Engineer: The target is a bacterial DUF4926 domain-containing protein: MKLFDVVALTEDLLELKLYRGQVGTIVDQYEPGVFEVEFSNLTGQAYAIETLNANQLMILYHQPIGERTLV

The starting minibinder is: SMRIQLAYARFLNLFYQAQREIIREGGDPEKLATLEAFRQRGQALYDAVIAREEEGEDLEVLEEEFGSAIGRVSNRILELLAQ

Folding the sequences together gives this model.
């Protein structure tokens, strides 16, 4: 899990009004396993930027391995 | 460039949100295929701009061109969701 990965929340964060399955982008890393995550609406406007742990996140990247591309 | 990487990451973010939205609406296979074509176009734009950056092309020009091009693909995704 690294800078600019696309991630989803694995749990509700009710204090932050964030819910499991919401999609975020890693925009900074403060230390191993601690990330700044930007949550944006469909028009690309950020509605939350939060510091989260890797164990609260799931990677959503769709990177083909080597030769394969599903273009 | 961090600006190019960030712009591409935000494009992918939109793609995944769009995929979820289409699936929630019943998973129309034509919409999903069209969305995947837009992802592939975005990937091709990103790969090309990274290669040009490695060849030493002007970064400010590349950032502007990529931002504009990936933004147009993002607008296609939004249009697809509005259907």
């Amino acid at each position: 899990m690294k800078l600019f990965d696309v991630v989803a929340l694995t749990e509700d964060l009710l204090e932050l009004k964030l819910y499991r399955g919401q999609v975020g982008t890693i925009v900074d890393q403060y230390e191993p396993g601690v990330f700044e995550v930007e949550f944006s609406n469909l028009t690309g406007q950020a509605y939350a930027i939060e510091t989260l742990n890797a164990n609260q996140l799931m990677i959503l990247y769709h990177q083909p391995i080597g030769e394969r591309t599903l273009v | 460039s961090m600006r190019i990487q960030l712009a591409y990451a935000r494009f992918l973010n939109l793609f995944y949100q769009a995929q979820r939205e289409i699936i929630r609406e019943g998973g129309d296979p034509e919409k999903l295929a069209t969305l995947e074509a837009f992802r592939q176009r975005g990937q091709a734009l990103y790969d090309a701009v990274i290669a040009r950056e490695e060849e030493g092309e002007d970064l400010e020009v590349l950032e502007e061109e990529f931002g504009s091009a990936i933004g147009r693909v993002s607008n296609r995704i939004l249009e697809l969701l509005a259907q």

Where do they meet?

Analyst: Mostly along the binder's first helix, which lies across target strands bearing F4, V6, V23, T25 and E38. The binder's second helix reaches target loop residue H62, and its third rests against another loop at target L42. All structures and binding outcomes here are computed, with no experimental measurements behind them.

Engineer: Start in the binder's second helix. True or false: the F38L variant is predicted to outperform the starting design.

Analyst: True, and it becomes the baseline. Neither side chain keeps contact with the target, but the pose shifts. Binder Q5 and Y8 engage target Q63, and binder L12 meets target Y61, while binder Y16 loses its hydrogen bond to target H62 and binder R39 leaves that histidine. The benefit looks indirect, perhaps through altered helix packing.

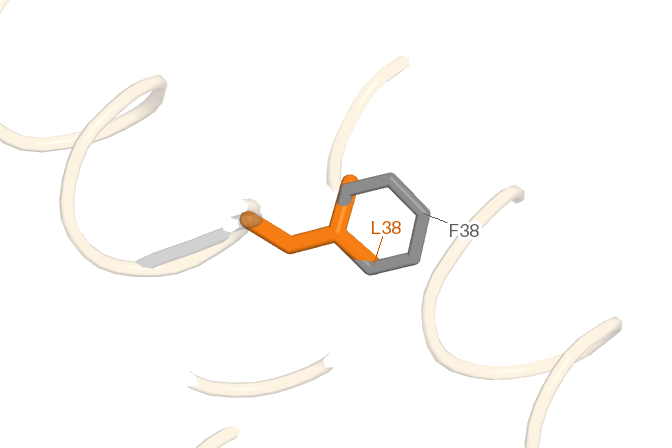
F38L, with the old binder laid onto the new pose, the old side chain gray and the new one orange; target residues, blue in close-ups, are too distant to appear. Each close-up shows one of several predicted models, with close polar atoms joined by dashes; the text follows the consensus of the predictions, so the two can differ.

Engineer: What's the predicted binding outcome of R10I, in the first helix?

Analyst: A large reduction. Binder R10 forms a salt bridge with target E38, and with isoleucine no reliable binding pose emerges. A short, uncharged side chain cannot pair with that carboxylate, which probably removes an anchor.

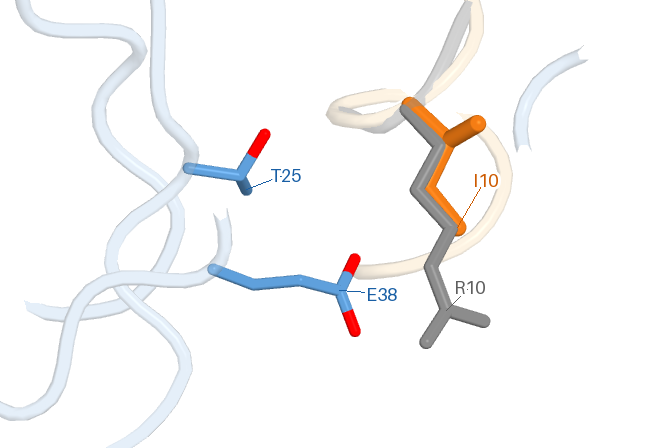
R10I laid onto the earlier pose, beside target T25 and E38.

Engineer: Does a variant combining L6H, L12F and L14F, all in the first helix, hold the target more tightly?

Analyst: Seemingly not; its predicted grip loosens. Binder H6 keeps target F4 and adds V27, binder F12 keeps target Y61 and adds V6, and binder F14 stays on target L42. Binder Y8 moves from target Q63 to Y61. A polar histidine may suit F4 less well than leucine, but the three swaps cannot be judged separately.

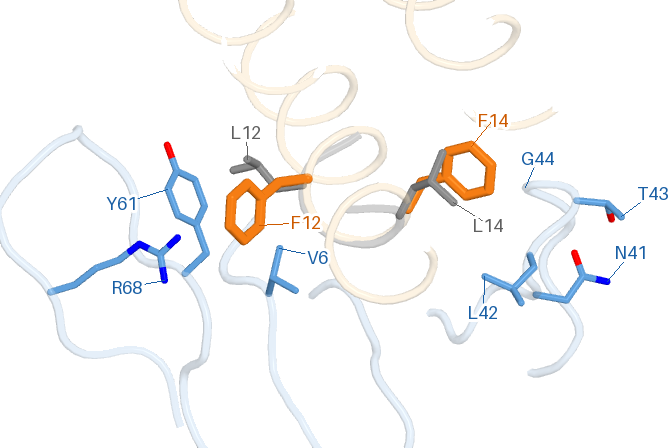
L12F and L14F, with target residues including V6, L42 and Y61.

Engineer: Should A9L, also in the first helix, be considered a downgrade?

Analyst: Yes, a large predicted downgrade. Binder A9 sets its methyl group against target F4, whereas the leucine variant has no dependable placement. The helix probably sits too close to the target here to admit a larger side chain.

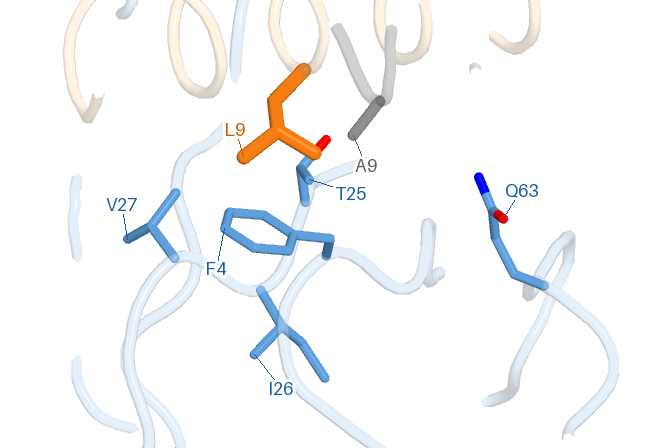
A9L, with target residues including F4, T25 and V27.

Engineer: Does the binder bind better with L81M, near the end of its third helix?

Analyst: No, it is predicted to bind worse. Binder L81 only grazes target L42, and methionine keeps no lasting contact. Branched leucine may settle against that hydrophobic loop residue more readily than a flexible chain does.

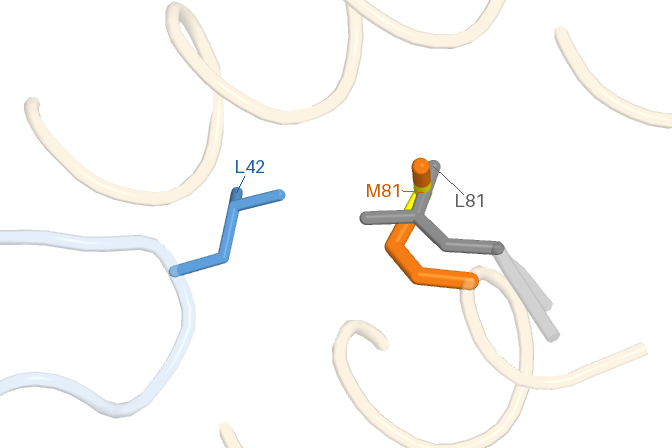
L81M beside target L42.

Engineer: Take L14V and Y16F in the first helix, with R72E in the third. Is that better, worse or the same as the baseline?

Analyst: Predicted to be better, and all three swaps carry forward. Binder Y16 was packing on target L60 alone, while F16 fits against V6, L60, Y61 and H62. Binder V14 has a lighter touch on target L42 than leucine had, and position 72 stays clear of the target.

Elsewhere, binder N13, R39 and L78 gain packing on target V23, H62 and L42 respectively, while the contacts gained by binder Q5, Y8 and L12 with F38L disappear. A ring without a hydroxyl plausibly suits this largely hydrophobic patch, though the gain belongs to the combination.

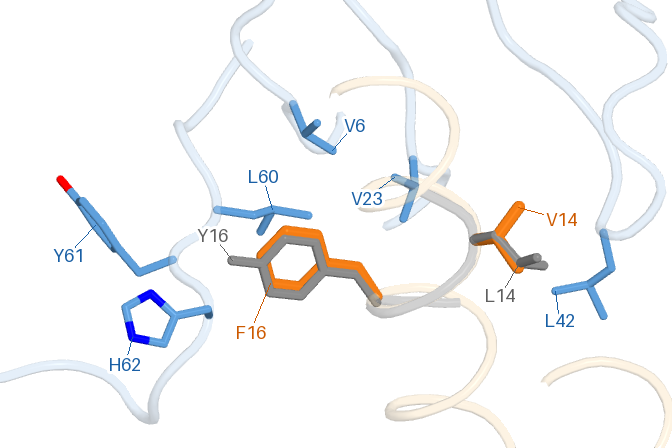
Y16F and L14V, with target V6, V23, L42, L60, Y61 and H62.

Engineer: True or false: F16I, at that same ring position, would outperform the baseline.

Analyst: False, it is predicted to underperform. Binder I16 keeps target V6 and L60 but loses Y61 and H62. The pose shifts, restoring the contacts of binder Q5, Y8 and L12 while separating binder N13 from target V23 and binder R39 from target H62. Hydrophobicity alone seems insufficient, with a broad ring needed to span the patch.

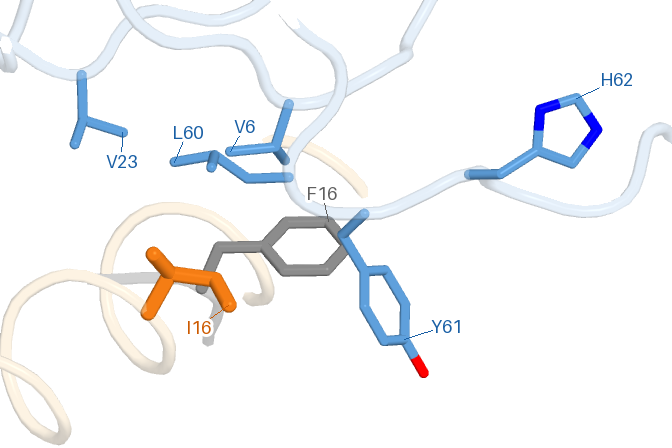
F16I, with target V6, V23, L60, Y61 and H62.

Engineer: What's the binding outcome of N13Q, midway along the first helix?

Analyst: A large predicted reduction. Binder N13 packs on target V23 and hydrogen-bonds to T25. Glutamine keeps both, adding packing on target G24 and a bond to the S40 backbone. Binder L12 and F16 also gain packing, but binder A9 leaves target F4 and binder R39 leaves target H62. The extra methylene may prop the helix out of its close fit, though the contacts hardly explain so large a drop.

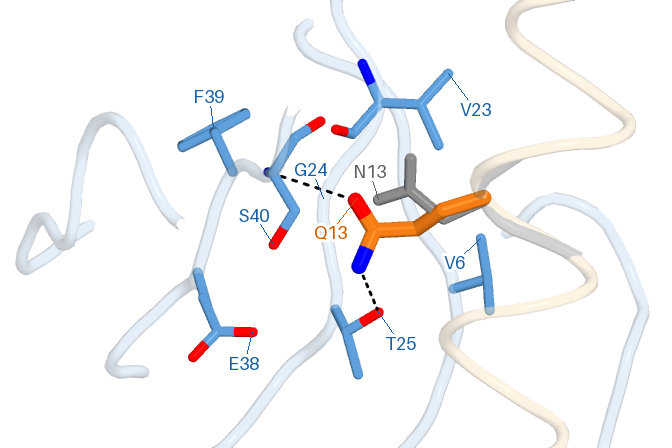
N13Q, with the old binder laid onto the new pose, among target residues including V23, G24, T25 and S40.

Engineer: With A9V and R20P in the first helix and L78F in the third, does the binder hold on more tightly?

Analyst: Seemingly not; the modelled grip loosens greatly. Binder V9 adds target T25 to F4, and binder F78 adds target G44 to L42 and T43. However, binder P20 loses the arginine's hydrogen bond to the target G21 backbone, and binder N13 comes off target V23. Proline can disrupt a helix and valine may crowd position 9, but neither is tested alone.

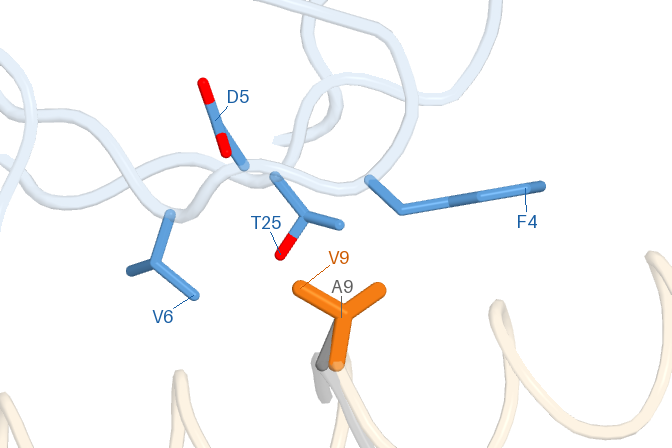
A9V, with target F4, D5, V6 and T25.

Engineer: Back at binder position 10, should R10L count as a downgrade?

Analyst: Yes, a severe one in the prediction. The salt bridge to target E38 goes, and no convincing pose remains. Leucine favors helices more than isoleucine does, yet fares similarly, which points to the loss of arginine's charge and reach.

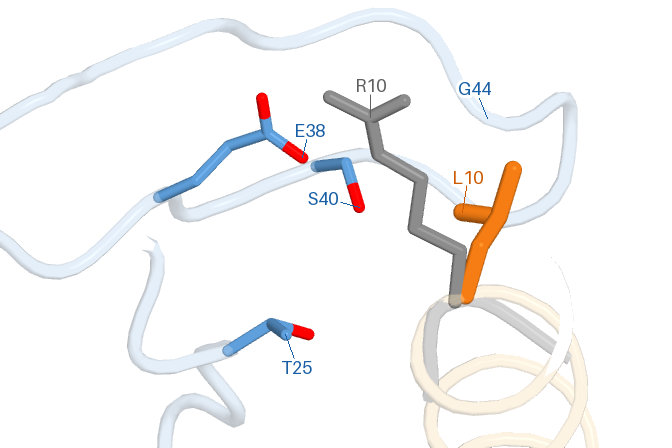
R10L laid onto the earlier pose, with target T25, E38, S40 and G44.

Engineer: Does the binder bind better with Q17R, further along the first helix?

Analyst: No, far worse, as predicted. Binder Q17 packs against target V23 and L42 while hydrogen-bonding to the S40 backbone. Arginine leaves the pose uncertain. It can donate hydrogen bonds too, but its length and charge probably fit poorly between those hydrophobic neighbors.

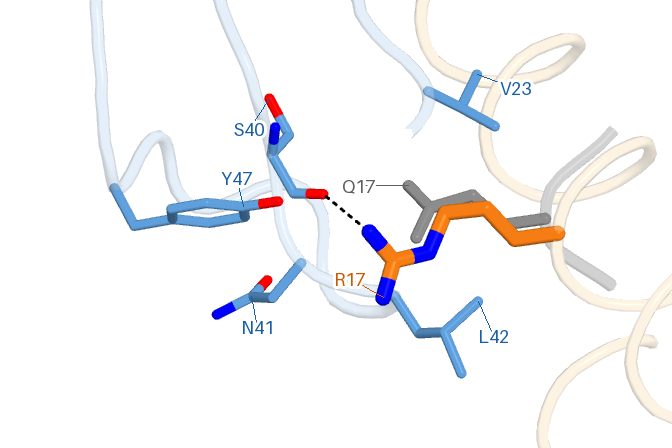
Q17R, with target V23, S40, N41, L42 and Y47.

Engineer: And is Q17Y better, worse or the same as the baseline?

Analyst: Predicted to be much worse, again without a trustworthy pose. Tyrosine is neutral, so charge cannot explain both results. Each replacement is bulkier than glutamine and may be unable to reproduce its bond to the target S40 backbone.

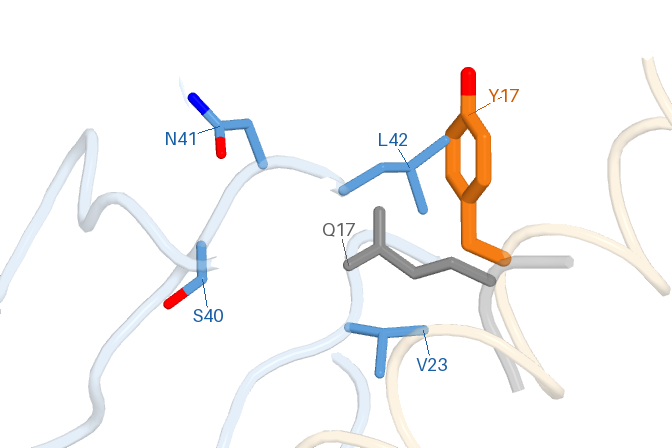
Q17Y, with target V23, S40, N41 and L42.

Engineer: True or false: V14L and F16Y in the first helix, plus G71A in the third, would outperform the baseline.

Analyst: False, the variant is predicted to fall far short. Binder L14 packs more fully on target L42. Binder Y16 keeps target V6, L60 and Y61, gains V23 and a bond to the L60 backbone, and loses H62. Position 71 has no sustained target contact either way. Two swaps restore residues from an earlier baseline, and the contacts don't explain the size of the loss or identify its source.

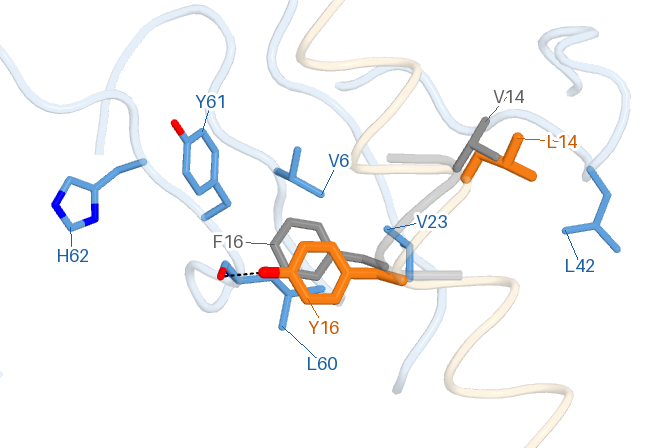
F16Y and V14L, with target V6, V23, L42, L60, Y61 and H62.

Engineer: What's the outcome of N13M, back in the middle of the first helix?

Analyst: A steep predicted reduction, with no credible pose. Methionine cannot match binder N13's hydrogen bond to target T25. Since glutamine keeps that bond and also does badly, asparagine's short length probably matters along with its polarity.

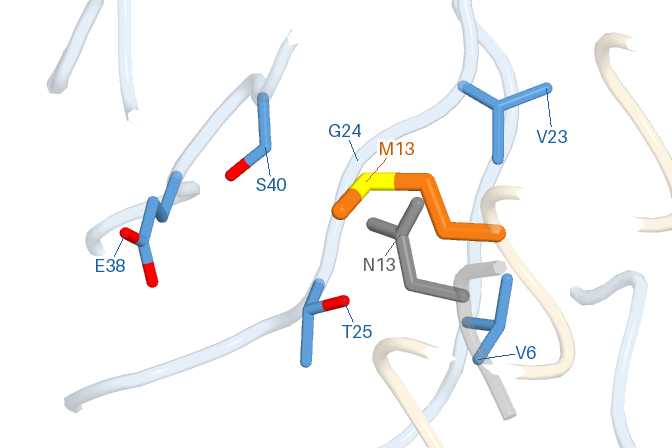
N13M, with target residues including V6, V23 and T25.

Engineer: Does M2Y, at the start of the first helix, make the binder hold on more tightly?

Analyst: Seemingly yes; the predicted grip tightens, and this becomes the baseline. Binder Y2 keeps methionine's packing on target L3 and F4 and adds a hydrogen bond to the V27 backbone. Binder N13 also trades packing on target V23 for V6. Tyrosine likely suits this spot because its ring covers hydrophobic surface while its hydroxyl can reach a backbone partner.

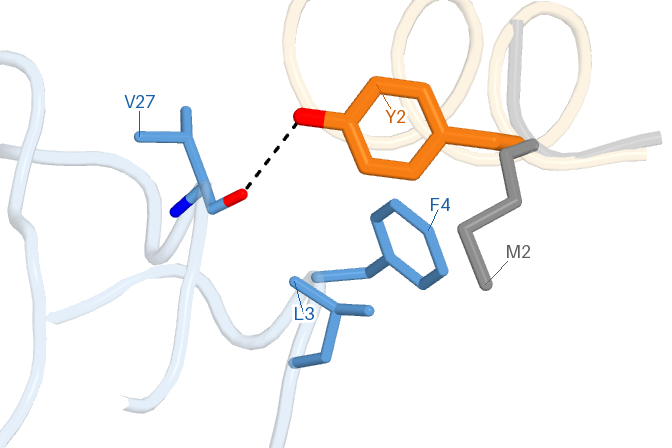
M2Y, with target L3, F4 and V27.

Engineer: Should E21D, late in the first helix, be considered a downgrade?

Analyst: No, the prediction is essentially a lateral move, so E21 stays. Both acidic side chains merely brush target L42, though binder N13 loses its packing on target V6. Shortening a peripheral residue while keeping its charge seems to matter little.

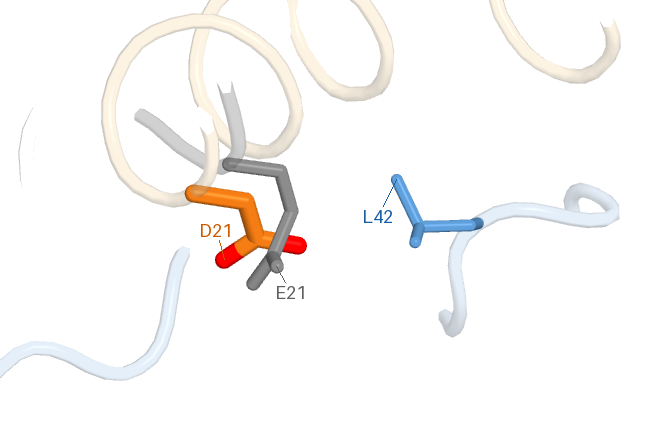
E21D beside target L42.

Engineer: Which design comes out best overall?

Analyst: The one carrying M2Y, L14V, Y16F, F38L and R72E. It is predicted to bind far better than the start, with a confidently modelled interface in which binder F15, E36 and R39 also engage target H62.

Its sequence is: SYRIQLAYARFLNVFFQAQREIIREGGDPEKLATLEALRQRGQALYDAVIAREEEGEDLEVLEEEFGSAIGEVSNRILELLAQ

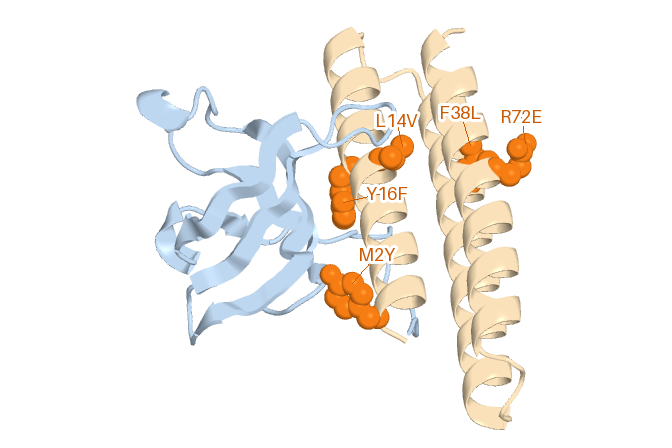
The whole final complex, with the target pale blue, the binder pale orange and side chains that differ from the start as orange spheres.

Engineer: So what does this target want from a binder?

Analyst: The predictions favor a close-fitting first helix with precisely sized side chains: small A9 against target F4, long cationic R10 for target E38, short polar N13 for target T25, and Q17 for the target S40 backbone. On either side they favor aromatics, with binder Y2 at target L3, F4 and V27, and binder F16 across target V6, L60, Y61 and H62. The best design also keeps binder R20 bonded to the target G21 backbone, and binder L78 and L81 on target L42.

They argue against added bulk at binder positions 9, 13 and 17, aliphatic replacements at 10, isoleucine at 16 and methionine at 81. Extra contacts alone are a poor guide, since several variants gain them and are still predicted to bind worse.